Client: What surface does my nanobody cover on its target, a DUF2867 domain-containing protein from Alphaproteobacteria?

Target: MLIDKYIPSFQFSEQHSLEINAQASNVLRAAINYQPDNDSIIRAAIVIREFPNKFIDHIKRNSFPVKRPFSLRNFILLDHLEDHEVVFGLAGRFWQADYGQVLLQDRKDFMRFNDHGAAKLALNFSVERLGNNRTRLATETRVCCLDVEANRKFTPYWYLIRPVSGLIRRRMLATIGRMAMVS

Starting nanobody: QVQLVESGGGLVQAGGSLRLSCAASGRDVRLRIMAWFRQAPGKEREFVAAVKLLGDTKYADSVKGRFTISRDNAKNTVFLQMNSLKPEDTAVYYCAATNRWGFSPGEEDYAYWGQGTQVTVSS

Modelled complex:
């Protein structure tokens, strides 16, 4: 798997798949061209995902509102294996109110990122030919916490967001599938 | 590390055609989106066209049907074929690129920019 090159060791993962009536090359093309920031359902799921942070901030009497919501647009393309897999990457402190905003420009920035108390995240899309114009589209998210402190802070956040994260992933696969069948 | 170099600008009469090129250099260059922006004198820079890694395109309404964007991924080069040029197309044309998953026509989504090439359309 191409994702192994970028996050070979990780503490957290999430996997989803969908069978699509399209050729594998068309499915992977749709995954590479997918744009999550125009999806109103994904935007709604992000609002739900941020509710626990806002509730915790209110209880702690935190007067600083969340300045920048989580956005899938901050992912960068890391790698692409023709007709097989595409990998996107993100880095930060995702449990923080502003997600510990880390601006990556390219894959070199991702590979070099090693800040204490932070995490790296990779998300792939991969395709498997099933025959008869059918393809299995799979996605895996891997999170590597860069030290013990990051792992402890991310752990409760990970389990809190799992239902929303699952909805987002299933929505992405469905949308990519529709894109692949039209093209 | 990524450098974008435009070429192909110049002077052309209204109704004419021009083809702009932009080459990206660097050994680890993986550009998900390549795009063209333009800036006319005294105006803000505006989106013209974009092309994704595997060929999907987007155009500003003002250039649809007249301009065609394409890319050669083996050479990391993007092209803008401009047909039926009008004097209002006169501007400095900038090549831009990003690896971001999200996309918008806004300048803030692009990490890499070229120096620009002048296009002048005379009446």
């Amino acid at each position: 798997m191409l994702i192994d090159k970028y996050i070979p060791s990780f503490q957290f993962s999430e996997q989803h798949s969908l069978e699509i009536n399209a050729q594998a090359s068309n499915v992977l093309r749709a995954a590479i061209n997918y744009q999550p920031d125009n999806d109103s359902i994904i935007r709604a799921a992000i609002v739900i995902r941020e509710f626990p942070n806002k509730f915790i901030d209110h209880i702690k009497r935190n007067s600083f509102p969340v300045k920048r919501p989580f956005s899938l647009r901050n992912f960068i393309l890391l790698d692409h294996l023709e007709d097989h897999e595409v990998v996107f990457g993100l880095a930060g402190r995702f449990w923080q109110a502003d997600y510990g905003q880390v601006l990556l420009q390219d894959r070199k920035d991702f590979m070099r990122f090693n800040d204490h108390g932070a995490a790296k995240l990779a998300l792939n899309f991969s395709v498997e030919r099933l025959g008869n114009n059918r393809t299995r589209l799979a996605t895996e998210t891997r999170v590597c916490c860069l030290d013990v402190e990051a792992n402890r802070k991310f752990t409760p956040y990970w389990y809190l967001i799992r239902p929303v994260s699952g909805l987002i992933r299933r929505r992405m696969l469905a949308t990519i599938g529709r894109m692949a069948m039209v093209s | 590390q990524v450098q974008l170099v435009e070429s192909g600008g110049g002077l052309v009469q209204a109704g004419g055609s021009l083809r702009l090129s932009c080459a990206a250099s660097g050994r680890d260059v993986r550009l998900r989106i390549m795009a063209w922006f333009r800036q006319a004198p005294g105006k803000e820079r505006e989106f013209v066209a974009a092309v994704k890694l595997l060929g999907d395109t987007k155009y500003a309404d003002s250039v649809k049907g007249r301009f065609t964007i394409s890319r050669d991924n083996a050479k990391n080069t993007v092209f803008l074929q401009m047909n039926s040029l009008k004097p209002e197309d006169t501007a400095v044309y900038y090549c831009a690129a990003t690896n971001r998953w999200g996309f918008s026509p806004g300048e803030e989504d692009y990490a890499y920019w070229g120096q620009g090439t002048q296009v002048t359309v005379s009446s």

Consultant: It covers a helix and loop from R29 to P36, a stretch from R73 to D79 that runs into a strand, and hydrophobic residues including F88, L123 and F125. The binder's CDR3 sets W101 among those hydrophobic residues, while CDR2 meets the helix and CDR1 reaches the strand. Numbering is sequential along each chain, with no antibody scheme. All structures and outcomes here are computed predictions, not laboratory measurements. Each mutant is compared with the reference, the best design so far.

Client: Is binding to the target enhanced by R100->N?

Consultant: No, predicted binding is greatly diminished. In CDR3, R100 only grazes the target around R73 to I76 and at L103, yet the mutant cannot be placed reliably. Such light contacts don't explain so large a drop.

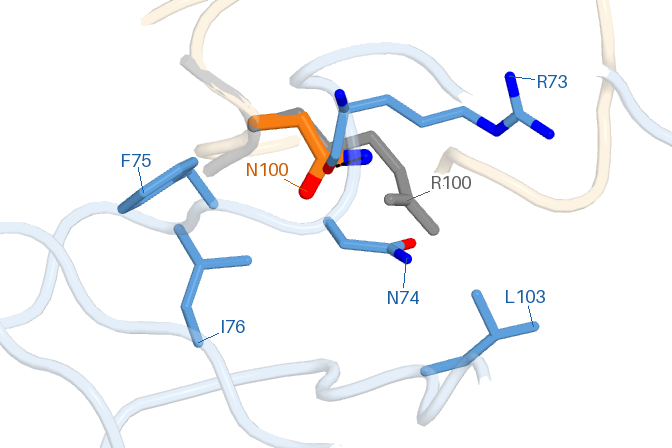
R100->N near target R73, N74, F75 and I76, with the old side chain gray, the new one orange and target residues blue. Only one of the repeated predictions is pictured each time, with dashes for its possible hydrogen bonds; the text counts only contacts that most of the models share.

Client: Does R30->L/R100->N/G102->L cost us anything in binding?

Consultant: Yes, much of the predicted binding is lost. In the reference, CDR1's R30 forms a salt bridge with target D79, and CDR3's G102 brushes target Q35, D37 and R73. The mutant has no dependable placement, and since R100->N does similar damage alone, we learn little about either leucine.

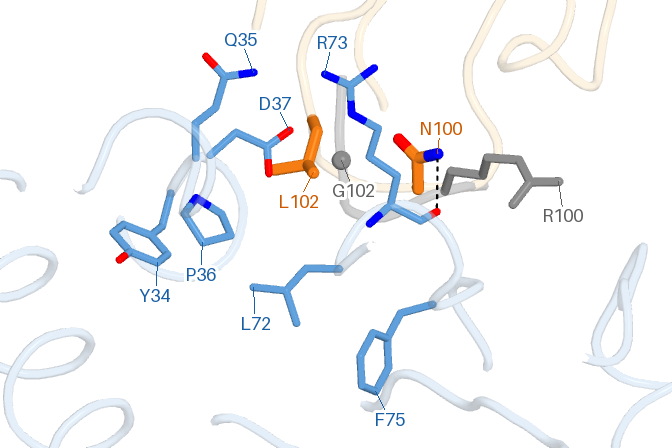
G102->L and R100->N beside target Q35, P36, L72 and R73.

Client: Is it correct to say that K52->R/P105->S outperforms the reference?

Consultant: No, it is predicted to underperform. At CDR2 position 52, arginine keeps lysine's hydrogen bond to the target's N33 backbone but only packs against Q35, where lysine forms another bond. Binder R32, L53 and L54 also lose contacts. CDR3 position 105 makes no lasting contact either way, although replacing proline could alter the loop.

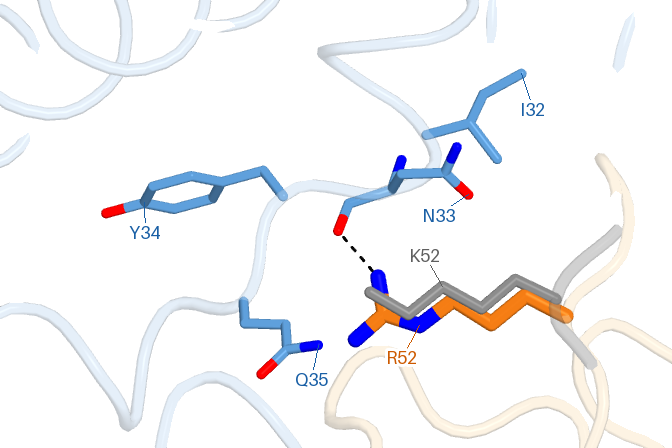
K52->R beside target I32, N33, Y34 and Q35.

Client: Does the K52->R/R100->N mutant lose affinity?

Consultant: Yes, predicted affinity is lost. No trustworthy arrangement emerges, so I can't say what replaces K52's hydrogen bonds to target N33 and Q35, or R100's glancing contacts.

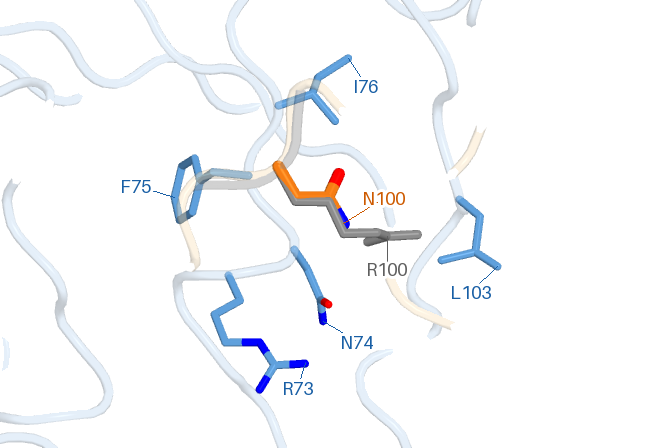
R100->N near target R73, N74, F75, I76 and L103.

Client: Is binding enhanced by K52->H alone?

Consultant: No, it is diminished in the prediction. Histidine rests against target I32 and hydrogen-bonds to N33, but lacks lysine's bonds to the N33 backbone and Q35. Binder L53 loses its packing with target I32, while binder S104 gains a bond to target R73. A longer, positively charged donor probably suits this site better.

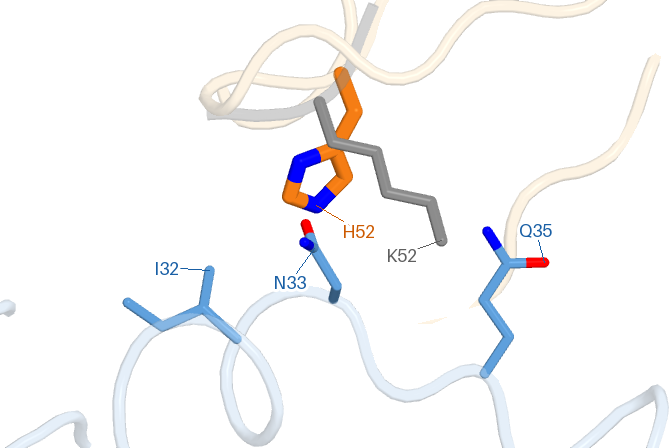
K52->H beside target I32, N33 and Q35.

Client: Does K52->S/W101->Y cost us anything?

Consultant: Yes, modelled binding falls. The short serine makes no lasting contact. Tyrosine keeps tryptophan's backbone pairing with target F75 and packing against F75 and F88, and reaches A31 and L72, but gives up Y34, P36, L123, F125 and M172. Lost hydrogen bonds and a smaller ring could both contribute.

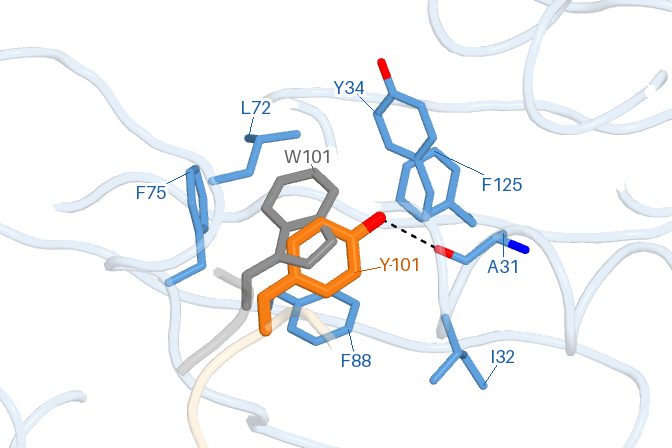
W101->Y among target A31, Y34, L72, F75 and F88.

Client: Is it fair to say that R32->A/K52->R/A111->S outperforms the reference?

Consultant: Yes, it is predicted to, and it becomes the new reference. In CDR1, alanine still lies against target L77 but drops arginine's bonds to the backbone of target I32 and Y34. Binder R52 and W101 now bond to that I32 backbone, and CDR3's S111 bonds to target Q105, though L53, W101 and F103 lose some packing. Removing one bulky arginine may make room for the other, but no change is isolated here.

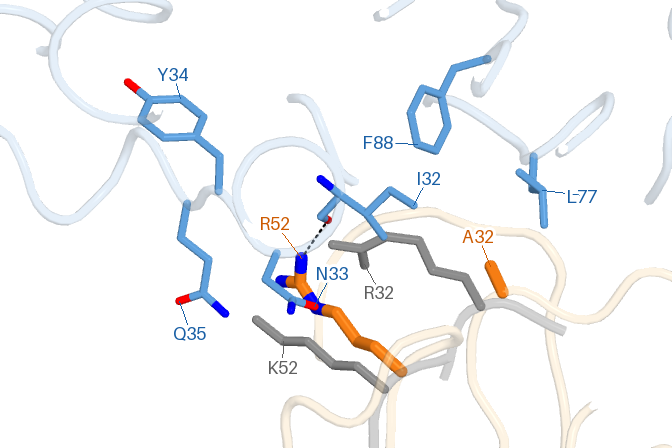
K52->R and R32->A near target I32, N33, Q35 and L77.

Client: Does R30->L lose affinity for the target?

Consultant: No, it gains predicted affinity and is carried forward. Arginine forms a salt bridge with target D79 but also sits near the positive R107. Leucine lies against target L77 and D79, and binder R100 picks up a bond to target N74. Added nonpolar contact and relief from repulsion plausibly outweigh the lost bridge.

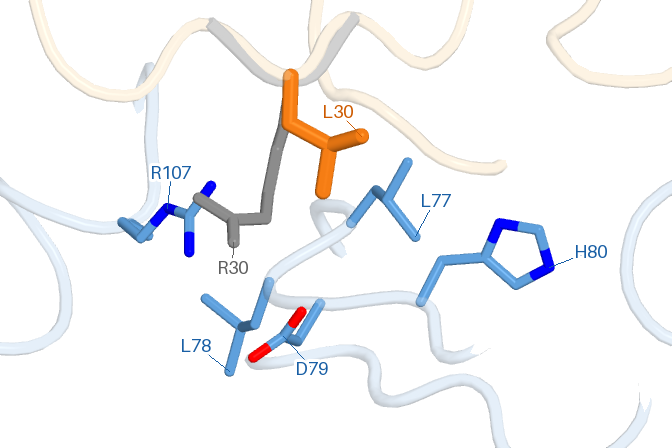
R30->L beside target L77, D79 and R107.

Client: Is binding enhanced by A32->E/W101->H?

Consultant: No, computed binding is diminished. Glutamate touches target L77 as alanine does, but brings a charge to a hydrophobic neighbor. Histidine holds on to target F75 and F88 while losing the packing with Y34, L72, L123 and F125 and the bond to I32. It probably fills the pocket poorly, though either change could be responsible.

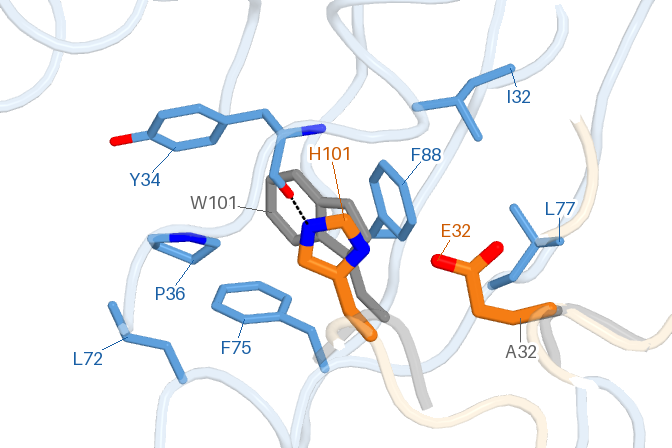
W101->H and A32->E among target Y34, F75, L77 and F88.

Client: Does G102->L/E107->S cost us any binding?

Consultant: No, it gains binding in the prediction, and both changes stay. Where glycine only skims target L72 and R73, leucine settles against P36 and L72, extending the hydrophobic contact beside binder W101. CDR3 position 107 has no persistent contact before or after. Leucine offers the visible explanation, but removing a negative charge may matter too.

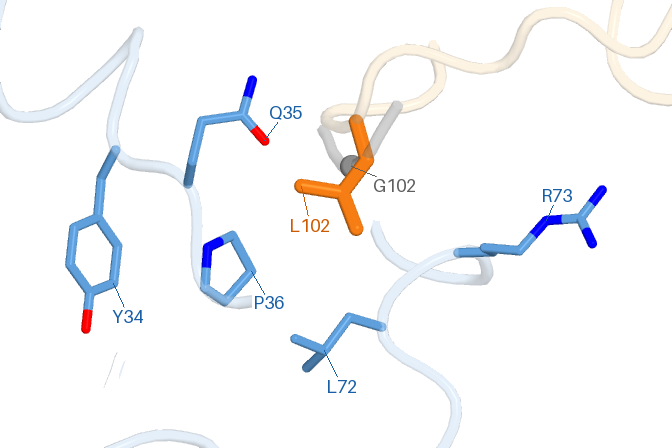
G102->L beside target P36, L72 and R73.

Client: Is it correct that R100->N/G106->E outperforms the reference?

Consultant: Correct, it is predicted to do so, and both changes are kept. Asparagine gives up arginine's bond to the target's R73 backbone, and CDR3 position 106 has no regular partner either way. Elsewhere, binder R52 and the F103 backbone gain bonds to target Q35, while Y112 loses one to target D106. The benefit may therefore be indirect. R100->N alone is very damaging in the starting design, so its effect seems to depend on the surrounding sequence.

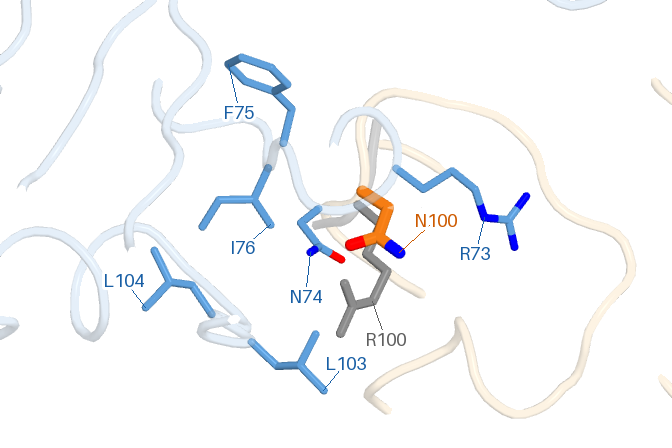
R100->N near target R73, F75 and I76.

Client: Does D56->N/N100->E/W101->A lose affinity?

Consultant: Yes, the predicted loss is large. CDR2 position 56 still touches target N33, and E100 gains a salt bridge with target R68. Alanine, however, loses tryptophan's packing against target Y34, L123 and F125 and its bonds to the A31 and I32 backbone. The binder's bonds to target Q35 vanish as well. An emptied pocket is the likeliest cause, though the changes come together.

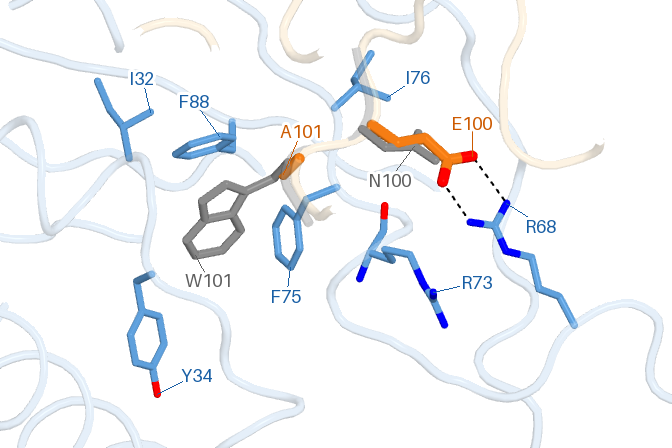
W101->A and N100->E among target Y34, R68, F75 and F88.

Client: Is binding enhanced by L30->G/L54->T?

Consultant: No, predicted binding is essentially unaltered, so the reference stays. Glycine gives up leucine's packing with target L77 and D79. In CDR2, threonine preserves the contacts with target R29 and I32 and adds packing and a hydrogen bond with N33. A loss and a gain may cancel, or both may be small.

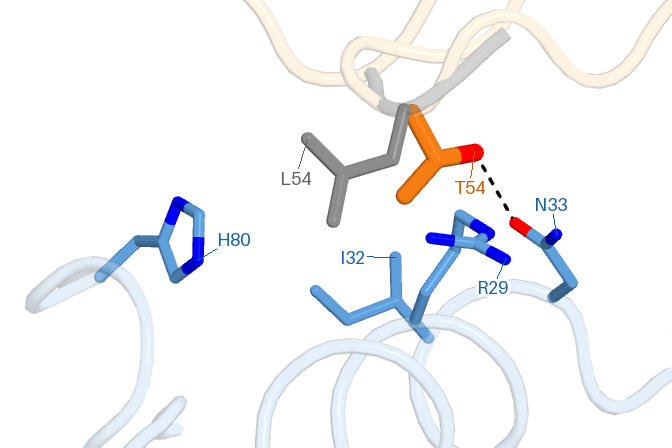
L54->T beside target R29, I32 and N33.

Client: Is there a cost to F103->L/Y112->D?

Consultant: Yes, binding is expected to weaken. F103's backbone bonds to target Q35, whereas leucine hardly reaches it. Also in CDR3, Y112 lightly touches target Q105 and D106, and aspartate makes no stable contact. The aromatic rings may support the loop's shape, or aspartate may be unwelcome near the acidic D106.

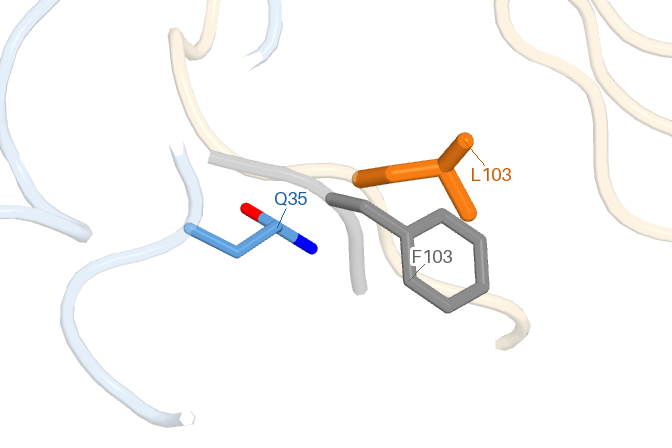
F103->L beside target Q35.

Client: Can we say that S111->H outperforms the reference?

Consultant: No, predicted performance is on par, and serine stays. Both side chains lean against target Q105, which suggests there is room for a larger polar residue but little to gain from it.

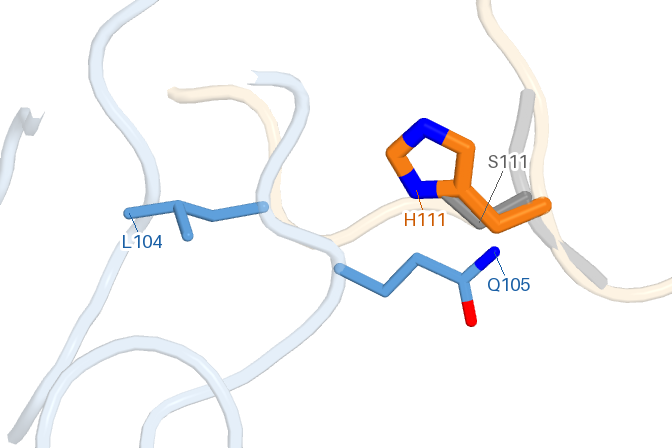
S111->H beside target L104 and Q105.

Client: Does W101->Y/L102->P lose affinity?

Consultant: Yes, modelled affinity drops sharply. Tyrosine still bonds to the target backbone and contacts F75 and F88, but no longer packs with Y34, L123 or F125. Proline keeps target L72, trading Y34 and P36 for R73, and binder F103 loses its bond to target Q35. New contacts from binder L54 and D109 don't compensate. A smaller ring and a more constrained backbone may compound each other.

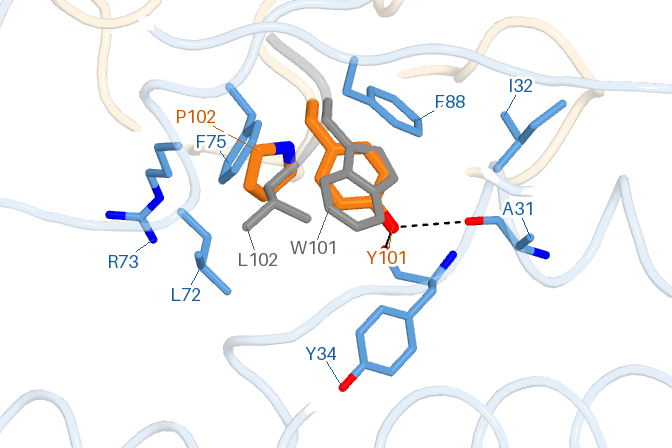
W101->Y and L102->P among target Y34, L72, F75 and F88.

Client: Is binding enhanced by L54->I/N99->K/S111->E?

Consultant: No, it is predicted to be greatly diminished, with no credible bound arrangement. In the reference, L54 contacts target R29 and I32, and S111 contacts target Q105. CDR3's N99 pairs backbone to backbone with target L77 and bonds to the Q105 backbone. A long, charged lysine might disrupt that fit, but the cause remains unresolved.

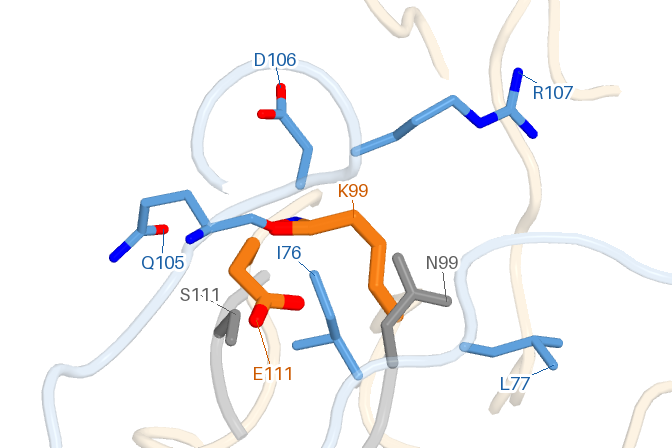
N99->K and S111->E near target I76, L77 and Q105.

Client: Does R52->E/S111->T cost us anything?

Consultant: Yes, predicted binding declines. Threonine touches target Q105 just as serine does. Glutamate keeps the bond to target Q35 but loses arginine's bonds to the backbone of I32, N33 and Y34. Backbone carbonyls need a hydrogen-bond donor, which a carboxylate lacks, so position 52 is the likelier cause.

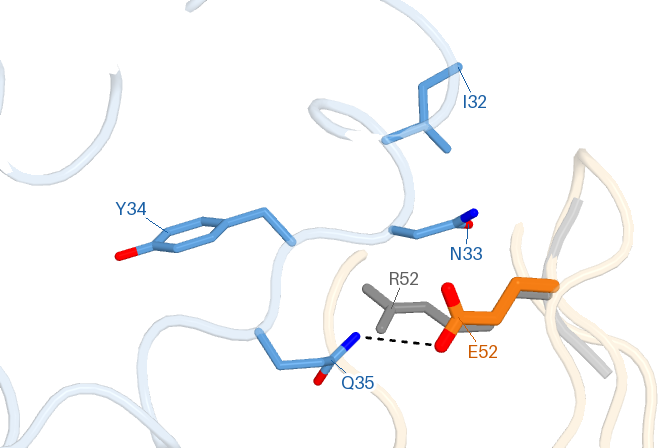
R52->E beside target I32, N33, Y34 and Q35.

Client: Which design comes out best overall?

Consultant: The one carrying R30->L/R32->A/K52->R/R100->N/G102->L/G106->E/E107->S/A111->S. It is predicted to bind far better than the start, and its interface is modelled with confidence.

Final nanobody: QVQLVESGGGLVQAGGSLRLSCAASGRDVLLAIMAWFRQAPGKEREFVAAVRLLGDTKYADSVKGRFTISRDNAKNTVFLQMNSLKPEDTAVYYCAATNNWLFSPESEDYSYWGQGTQVTVSS

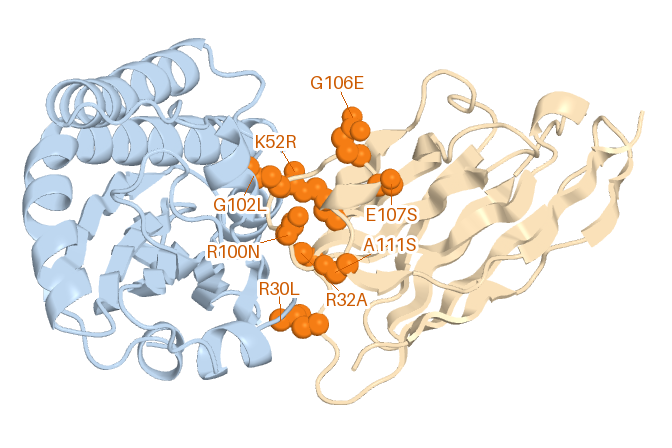
The whole final complex, with the target pale blue, the binder pale orange and side chains that differ from the start as orange spheres.

Client: So what does this target want from a binder?

Consultant: The predictions favor tryptophan at binder position 101, where it packs among target Y34, F75, F88, L123 and F125 and hydrogen-bonds to the target backbone. Every mutant replacing it fares worse, although each carries other changes too. Around it, they favor leucine at 102 against target P36 and L72, and keeping N99 and F103, whose backbones bond to target L77 and Q35.

At binder position 52 they favor a long donor for the target's I32 to Y34 backbone, with arginine succeeding in the company of A32 and S111. At 30, leucine is preferred to a positive charge near target R107. Binder positions 54 and 111 appear more tolerant.

They argue against shrinking W101 or putting a short or acidic residue at 52, and, less certainly, against proline at 102 or lysine at 99. They also favor judging each change in context, since one that hurts an early design can be part of a later improvement.